Scientist: The target is a DUF2141 domain-containing protein from Herpetosiphon, possibly just one domain of it: MLLMACGSGNSSTKPVQIRVHNATDRGIREVWLGSSGYTDSEPARNLAAGATSAYIGFETALPNYYQLNIAMDDGERYLGIADPNPMFGQDDLPPGNYQFEISLVNDEPVVTIVQQ

The starting binder is a 122-residue nanobody: EVQLVESGGGLVQPGRSLTLSCAASGFISDGSIMGWYRQAPGKQRELVAAILRRSKVYADSVKGRFTISRDNAKNSIYLQMNSLRPEDTALYYCALPKGGPFVNLKDFKQYWGQGTQVTVSS

Co-folded model of the target and the binder:
Amino acid sequence: MLLMACGSGNSSTKPVQIRVHNATDRGIREVWLGSSGYTDSEPARNLAAGATSAYIGFETALPNYYQLNIAMDDGERYLGIADPNPMFGQDDLPPGNYQFEISLVNDEPVVTIVQQ
Amino acid sequence: EVQLVESGGGLVQPGRSLTLSCAASGFISDGSIMGWYRQAPGKQRELVAAILRRSKVYADSVKGRFTISRDNAKNSIYLQMNSLRPEDTALYYCALPKGGPFVNLKDFKQYWGQGTQVTVSS
Repeated sequence: MLLMACGSGNSSTKPVQIRVHNATDRGIREVWLGSSGYTDSEPARNLAAGATSAYIGFETALPNYYQLNIAMDDGERYLGIADPNPMFGQDDLPPGNYQFEISLVNDEPVVTIVQQ
Repeated sequence: EVQLVESGGGLVQPGRSLTLSCAASGFISDGSIMGWYRQAPGKQRELVAAILRRSKVYADSVKGRFTISRDNAKNSIYLQMNSLRPEDTALYYCALPKGGPFVNLKDFKQYWGQGTQVTVSS
């Protein structure tokens, strides 16, 4: 059933909805997702340890939302890709709600994609 | 302990094609991302294309024109660049992030090649 999400027109207009969960013990200043570059309308911002962002909507035709630019509060910045794991394949995420969970292992980002 | 050597750059006219190659000389984990980054003078470094197992991503500016591929038997990745434009002019780097699918942008020494220059002009 389509949840109208009557409080947010932006979220209801795009088929892939992604939110970012900061699963690290540190602050994340911003997380940029996708191929549209690093615009203010796309980043998750100011995620304290354990915080989760609002959903950000994406089209299915641009699978580059796996490209992440992660800026930590301490000034480190990481660029890379999230692997959608074998359950999703390497194609676009099907329409739905997803959580990108960011953790640090040995001071390096690890991103896990969880369908909601 | 891994050395990355890029090759295949050059001077080409707009609309033409080039293939970049990156050979790794050490052990590469099969779970490691490999990718192509580029930096034009006065610009920030940007991801051009990356591959992790079967997953591929591309910068918007090159999607549909560039193709990344990986040959695990040769320990190599390639970037096929078609329909080249002057804005593709840059130093192209192959990268292998230490220990994971992400590169720390403050530490270029780790697992970066020396780069190969691509210049697109008439």

Where do they meet?

Colleague: Mainly along the target strands spanning Gln67 to Ile70 and Gly75 to Ile81, with nearby loops. The binder's CDR3 pairs its backbone with target Arg77 and Leu79, while CDR1 and CDR2 touch target Ile81. Numbering is sequential along each chain, not an antibody scheme. Every structure and binding outcome here is a prediction, with nothing measured.

Scientist: Take glycine in place of Phe102 and isoleucine in place of Leu105, in CDR3. Phe102 covers a hydrophobic target patch including Leu68, Ile81, Pro109 and Val111, while Leu105 lies against target Arg77 and Leu79.

Colleague: The modelled interaction gets weaker, so the starting design remains the current lead. The mutant cannot be placed reliably. Losing the aromatic ring is a plausible cause, but the edits aren't separated.

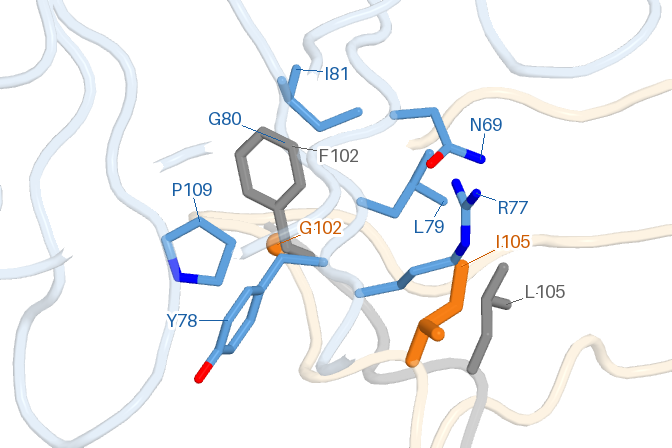
Glycine in place of Phe102 and isoleucine in place of Leu105, with old side chains gray, new ones orange, and target residues including Arg77, Leu79 and Pro109 blue. The close-ups each come from a single predicted structure, whose polar contacts are dashed; the description keeps to bonds found in a majority of the models.

Scientist: What about leucine in place of Arg53 and threonine in place of Ser55, in CDR2? Arg53 has no consistent partner, and Ser55 only grazes target Pro84, Gly89 and Gln90.

Colleague: The predicted effect is strongly positive, and both edits enter the current lead. The binder shifts: its Leu53 meets target Tyr65 and Gln67, and its Thr55 hydrogen-bonds to that glutamine through backbone and side chain. Binder Leu52 also gains target Leu79, and binder Arg54 reaches target Gly37. Together, the edits probably anchor a loosely engaged loop.

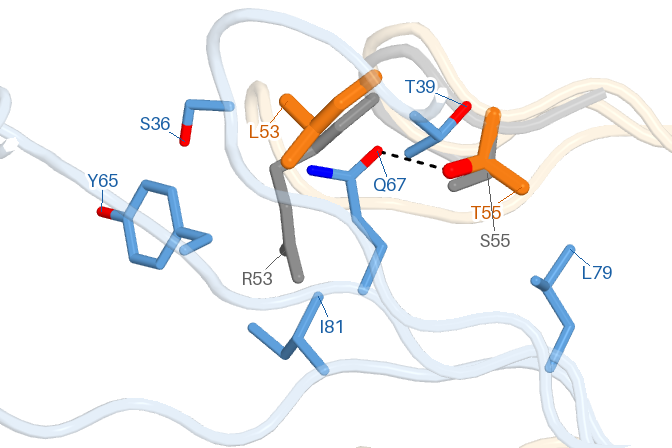
Leucine in place of Arg53 and threonine in place of Ser55 near target Tyr65 and Gln67, with the old binder overlaid on the new pose.

Scientist: And lysine in place of Arg54, with aspartate in place of Asn104? Arg54 touches target Gly37. Asn104, in CDR3, hydrogen-bonds to target Glu76 and rests against Tyr78.

Colleague: That makes the modelled interaction much weaker, with no dependable placement. Aspartate may repel target Glu76, though the lysine could contribute too.

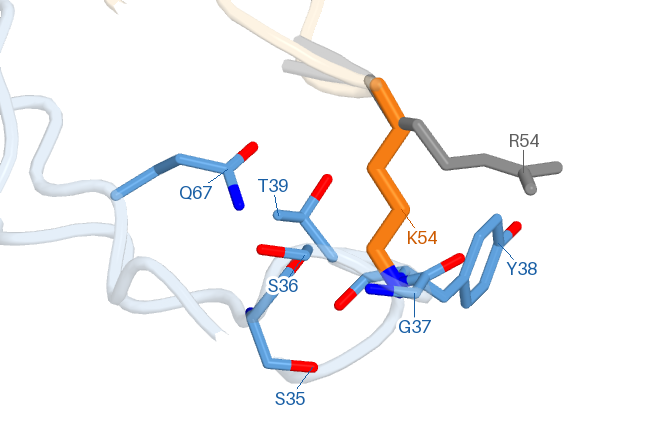
Lysine in place of Arg54, overlaid on the earlier pose near target Ser36, Gly37 and Thr39.

Scientist: Consider asparagine in place of Thr55 and histidine in place of Lys106. Thr55 bonds to target Gln67, and Lys106 in CDR3 to the backbone of target Gly75.

Colleague: The predicted effect is negative. Binder Asn55 keeps the backbone bond and touches target Leu79, but loses the side-chain bond. Binder His106 merely brushes target Gly75 to Arg77. Either missing hydrogen bond could explain it.

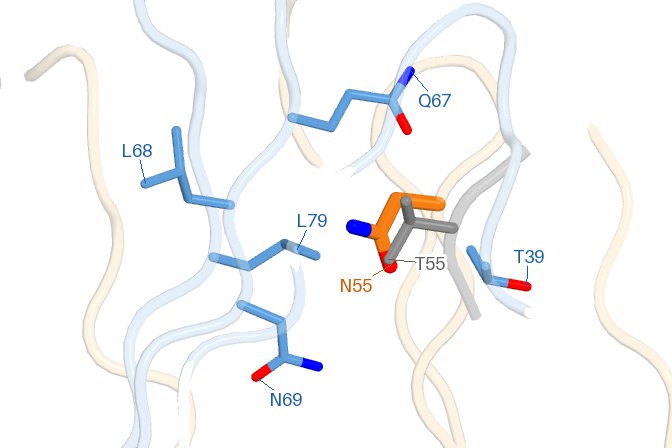
Asparagine in place of Thr55, beside target Gln67 and Leu79.

Scientist: How about methionine in place of Val57 and phenylalanine in place of Asn104? Val57, in CDR2, now touches target Leu79, and Asn104 has its bond to target Glu76.

Colleague: The modelled interaction weakens sharply, and the binder's position becomes uncertain. Phenylalanine cannot supply that hydrogen bond, and the longer methionine might crowd target Leu79.

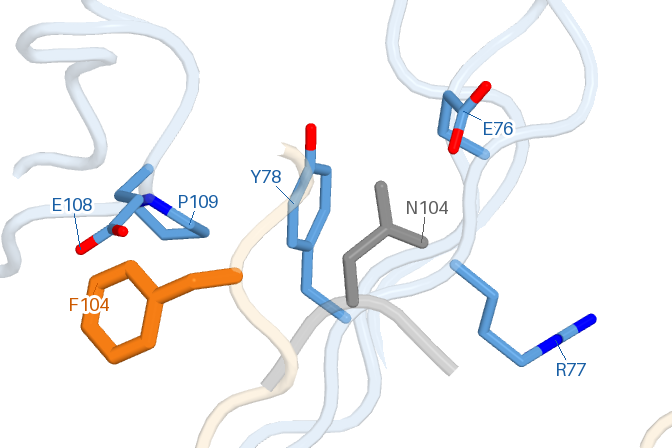
Phenylalanine in place of Asn104, overlaid on the earlier pose near target Glu76 and Tyr78.

Scientist: Suppose phenylalanine in place of Asn104 comes with serine in place of Lys106, changing the partners of target Glu76 and Gly75.

Colleague: The predicted effect is strongly negative, leaving no trustworthy contacts to read. Both polar links are probably lost, although this pairing doesn't isolate the phenylalanine either.

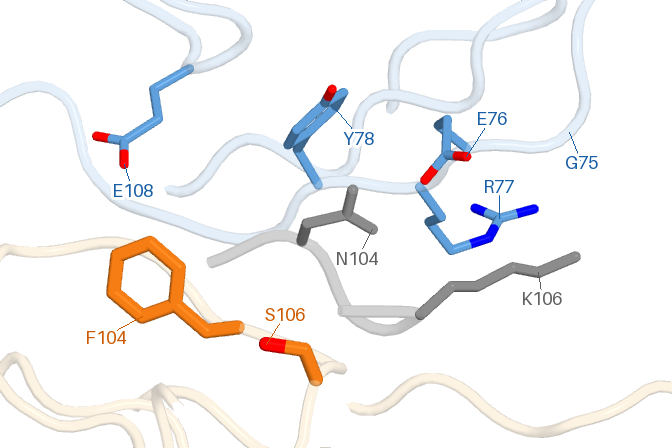
Phenylalanine in place of Asn104 and serine in place of Lys106, overlaid on the earlier pose near target Gly75 and Glu76.

Scientist: What of phenylalanine in place of Leu52 and threonine in place of Pro101? Leu52 sits against target Gln67 and Leu79 to Ile81, a stretch that Pro101 in CDR3 only skims.

Colleague: This mutant's modelled interaction is far weaker, with no clear docking position. The ring may be too bulky, or losing proline may loosen CDR3.

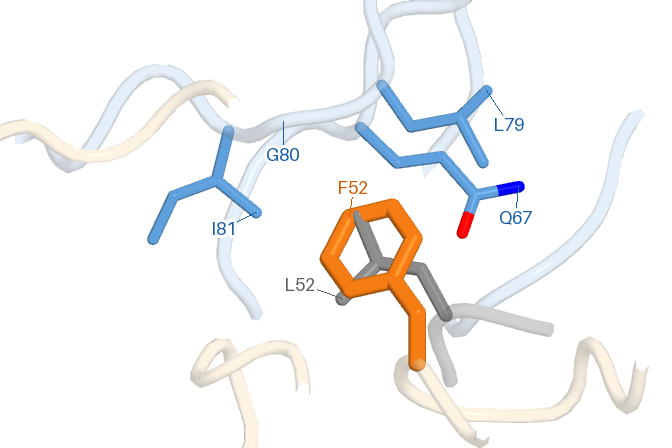
Phenylalanine in place of Leu52, near target Gln67, Leu79 and Ile81.

Scientist: And arginine in place of Asn104 alone, where the asparagine contacts target Glu76 and Tyr78?

Colleague: The predicted effect is large and negative. Arginine touches both and forms a salt bridge with the glutamate, but binder Lys106 loses its bond to target Gly75, and binder Leu52 loses target Gln67. Accommodating the longer side chain may disturb the surrounding fit.

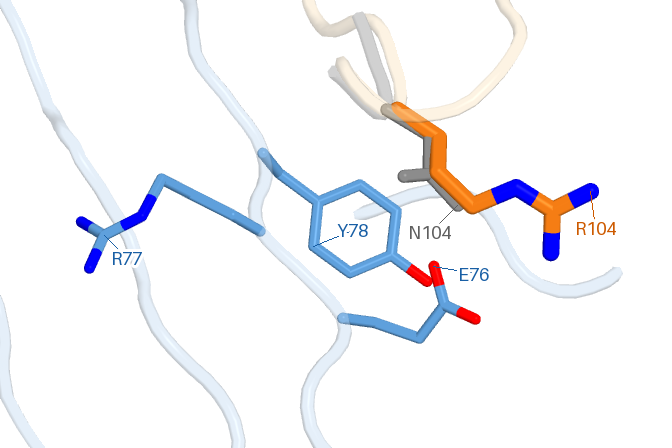
Arginine in place of Asn104, beside target Glu76, Arg77 and Tyr78.

Scientist: Take leucine in place of Phe102, on the hydrophobic patch, with aspartate in place of Asn104, the partner of target Glu76.

Colleague: The modelled interaction gets much weaker, and no convincing arrangement emerges. Leucine may cover too little of the patch, while aspartate would put like charges together.

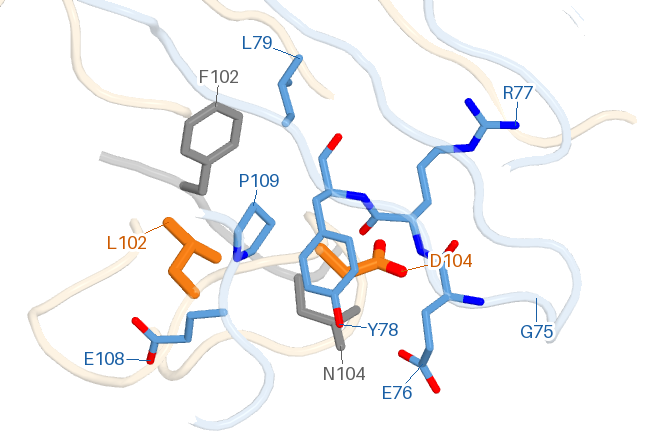
Leucine in place of Phe102 and aspartate in place of Asn104, overlaid on the earlier pose near target Glu76, Leu79 and Pro109.

Scientist: What happens with isoleucine in place of Leu52 and alanine in place of Val57? Both old residues touch target Leu79.

Colleague: A strongly negative predicted effect, with the placement unresolved. Altered branching and a shorter side chain could spoil the fit around that leucine, even though both remain nonpolar.

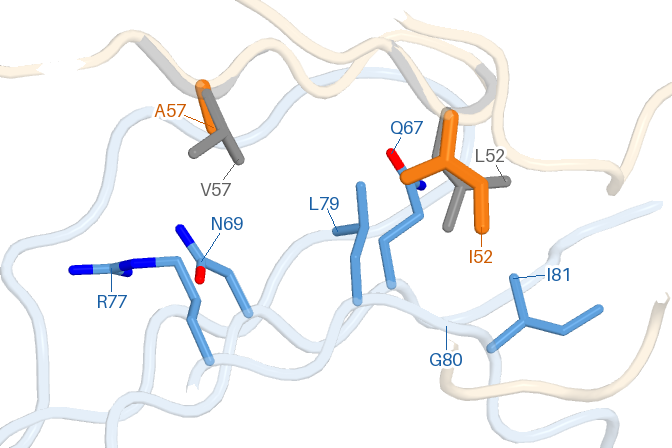
Isoleucine in place of Leu52 and alanine in place of Val57, overlaid on the earlier pose near target Leu79 and Ile81.

Scientist: In CDR1, Ile33 also touches target Leu79. What does valine in place of Ile33 do?

Colleague: The modelled interaction gets stronger, and this mutant becomes the current lead. Valine keeps that contact, binder Thr55 now shares it, and binder Arg54 hydrogen-bonds to the backbone of target Ser36. Trimming one carbon may let neighbouring CDR2 settle better.

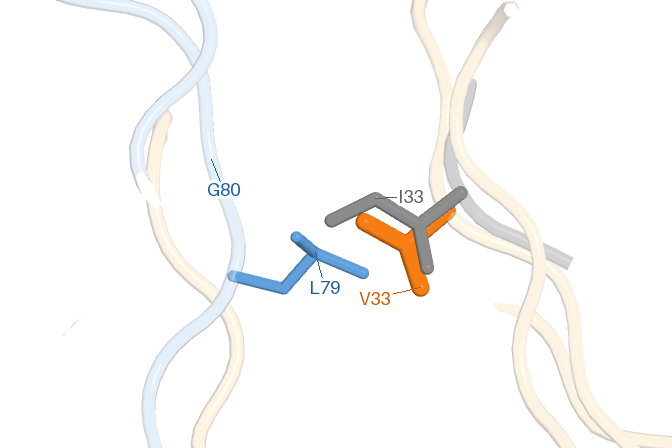
Valine in place of Ile33, near target Leu79 and Gly80.

Scientist: On this background, what about arginine in place of Asn104, which still contacts target Glu76 and Tyr78?

Colleague: The predicted effect is negative. Arginine again touches both and makes the salt bridge, so the contacts don't explain the decline.

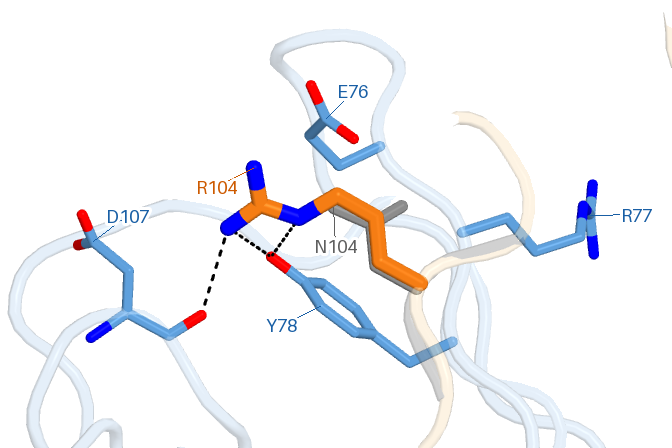
Arginine in place of Asn104, with target Glu76, Tyr78 and Asp107.

Scientist: Consider glutamine in place of Phe102 and tryptophan in place of Val103. Phe102 covers the hydrophobic patch, and Val103 pairs backbone to backbone with target Leu79.

Colleague: The modelled interaction is far weaker, without a credible binding position. Polar glutamine probably suits the patch poorly, and bulky tryptophan might disrupt the pairing.

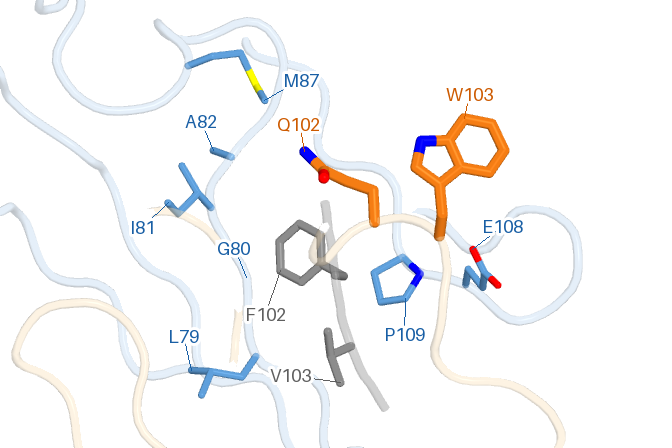
Glutamine in place of Phe102 and tryptophan in place of Val103, overlaid on the earlier pose near target Leu79, Ile81 and Pro109.

Scientist: And leucine in place of Val33, with threonine in place of Asn104? Val33 touches target Leu79, while Asn104 bonds to target Glu76.

Colleague: The predicted effect is heavily negative, and the new contacts are uncertain. Leucine restores bulk where trimming helps, and threonine may fall short of the glutamate. Either could be responsible.

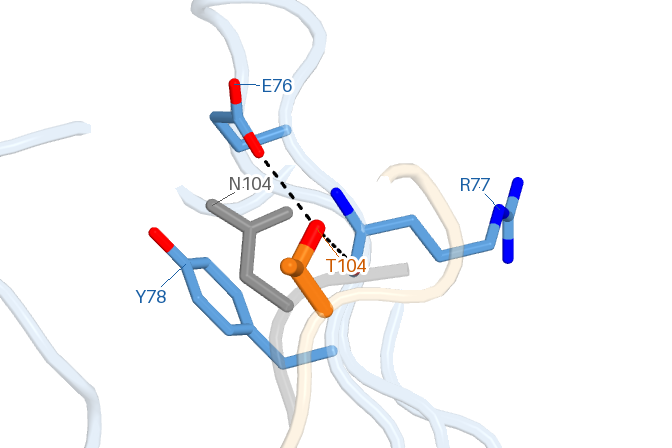
Threonine in place of Asn104, near target Glu76 and Tyr78.

Scientist: How about threonine in place of Gly31 and aspartate in place of Arg54? Gly31, in CDR1, hardly reaches target Ile81, and Arg54 bonds to the backbone of target Ser36.

Colleague: The modelled interaction strengthens, so both edits join the current lead. Binder Thr31 rests against target Tyr65 and Ile81. Binder Asp54 hydrogen-bonds to the backbone of target Gly37, touches target Thr39, and bonds through its own backbone to target Gln67. The gain could come from filling a gap, a closer fit to the target loop, or both.

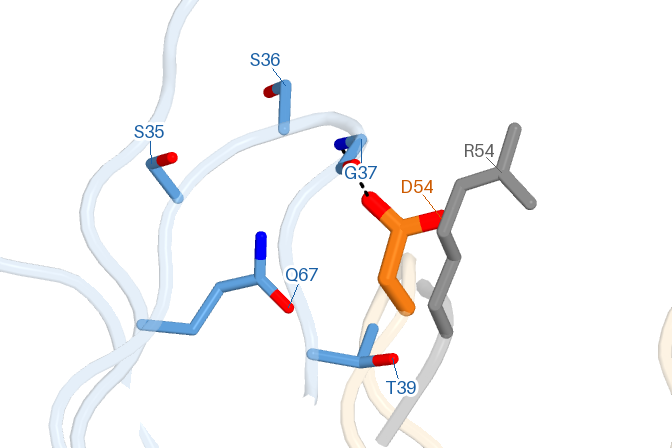
Aspartate in place of Arg54, near target Gly37, Thr39 and Gln67.

Scientist: What about threonine in place of Leu52 and aspartate in place of Val103? Leu52 covers target Leu79 to Ile81, and Val103 pairs with the backbone of target Leu79.

Colleague: The predicted effect is strongly negative, with no reliable placement, and the current lead stands. Polar side chains probably suit this nonpolar stretch badly.

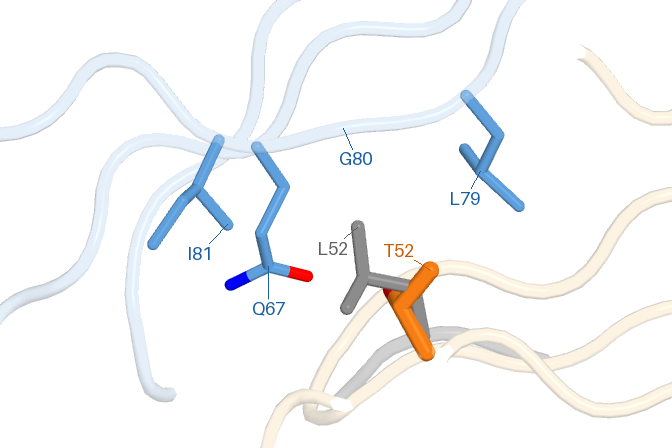
Threonine in place of Leu52, overlaid on the earlier pose near target Leu79, Gly80 and Ile81.

Scientist: Which design comes out best overall?

Colleague: The one carrying Thr31, Val33, Leu53, Asp54 and Thr55: EVQLVESGGGLVQPGRSLTLSCAASGFISDTSVMGWYRQAPGKQRELVAAILLDTKVYADSVKGRFTISRDNAKNSIYLQMNSLRPEDTALYYCALPKGGPFVNLKDFKQYWGQGTQVTVSS

Its modelled interaction is much stronger than the starting design's, with moderate confidence in the interface.

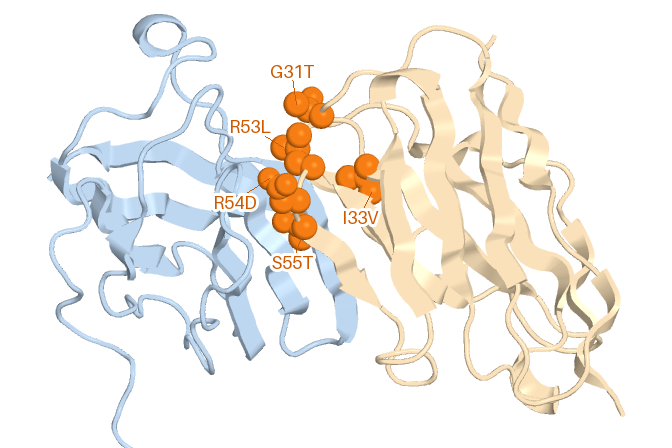
The final complex, with the target pale blue, the binder pale orange, and side chains that differ from the start as orange spheres.

Scientist: So what does this target want from a binder?

Colleague: The predictions favor a CDR3 whose Val103 and Leu105 pair with the target strand, with aromatic Phe102 over the hydrophobic patch and Asn104 and Lys106 donating hydrogen bonds to target Glu76 and Gly75. Around target Leu79, they favor the binder's modestly sized, nonpolar Val33, Leu52 and Val57. Toward target Tyr65, Gln67 and the Gly37 loop, they favor packing from binder Thr31 and Leu53, and short hydrogen-bonding side chains at 54 and 55.

They argue against arginine at binder position 104, despite its salt bridge. More tentatively, since these edits come in pairs, they also disfavor the other replacements tried at 104, removing the ring at 102, reshaping 52 or 57, adding charge or bulk at 103, and giving up the side-chain hydrogen bonds at 55 and 106.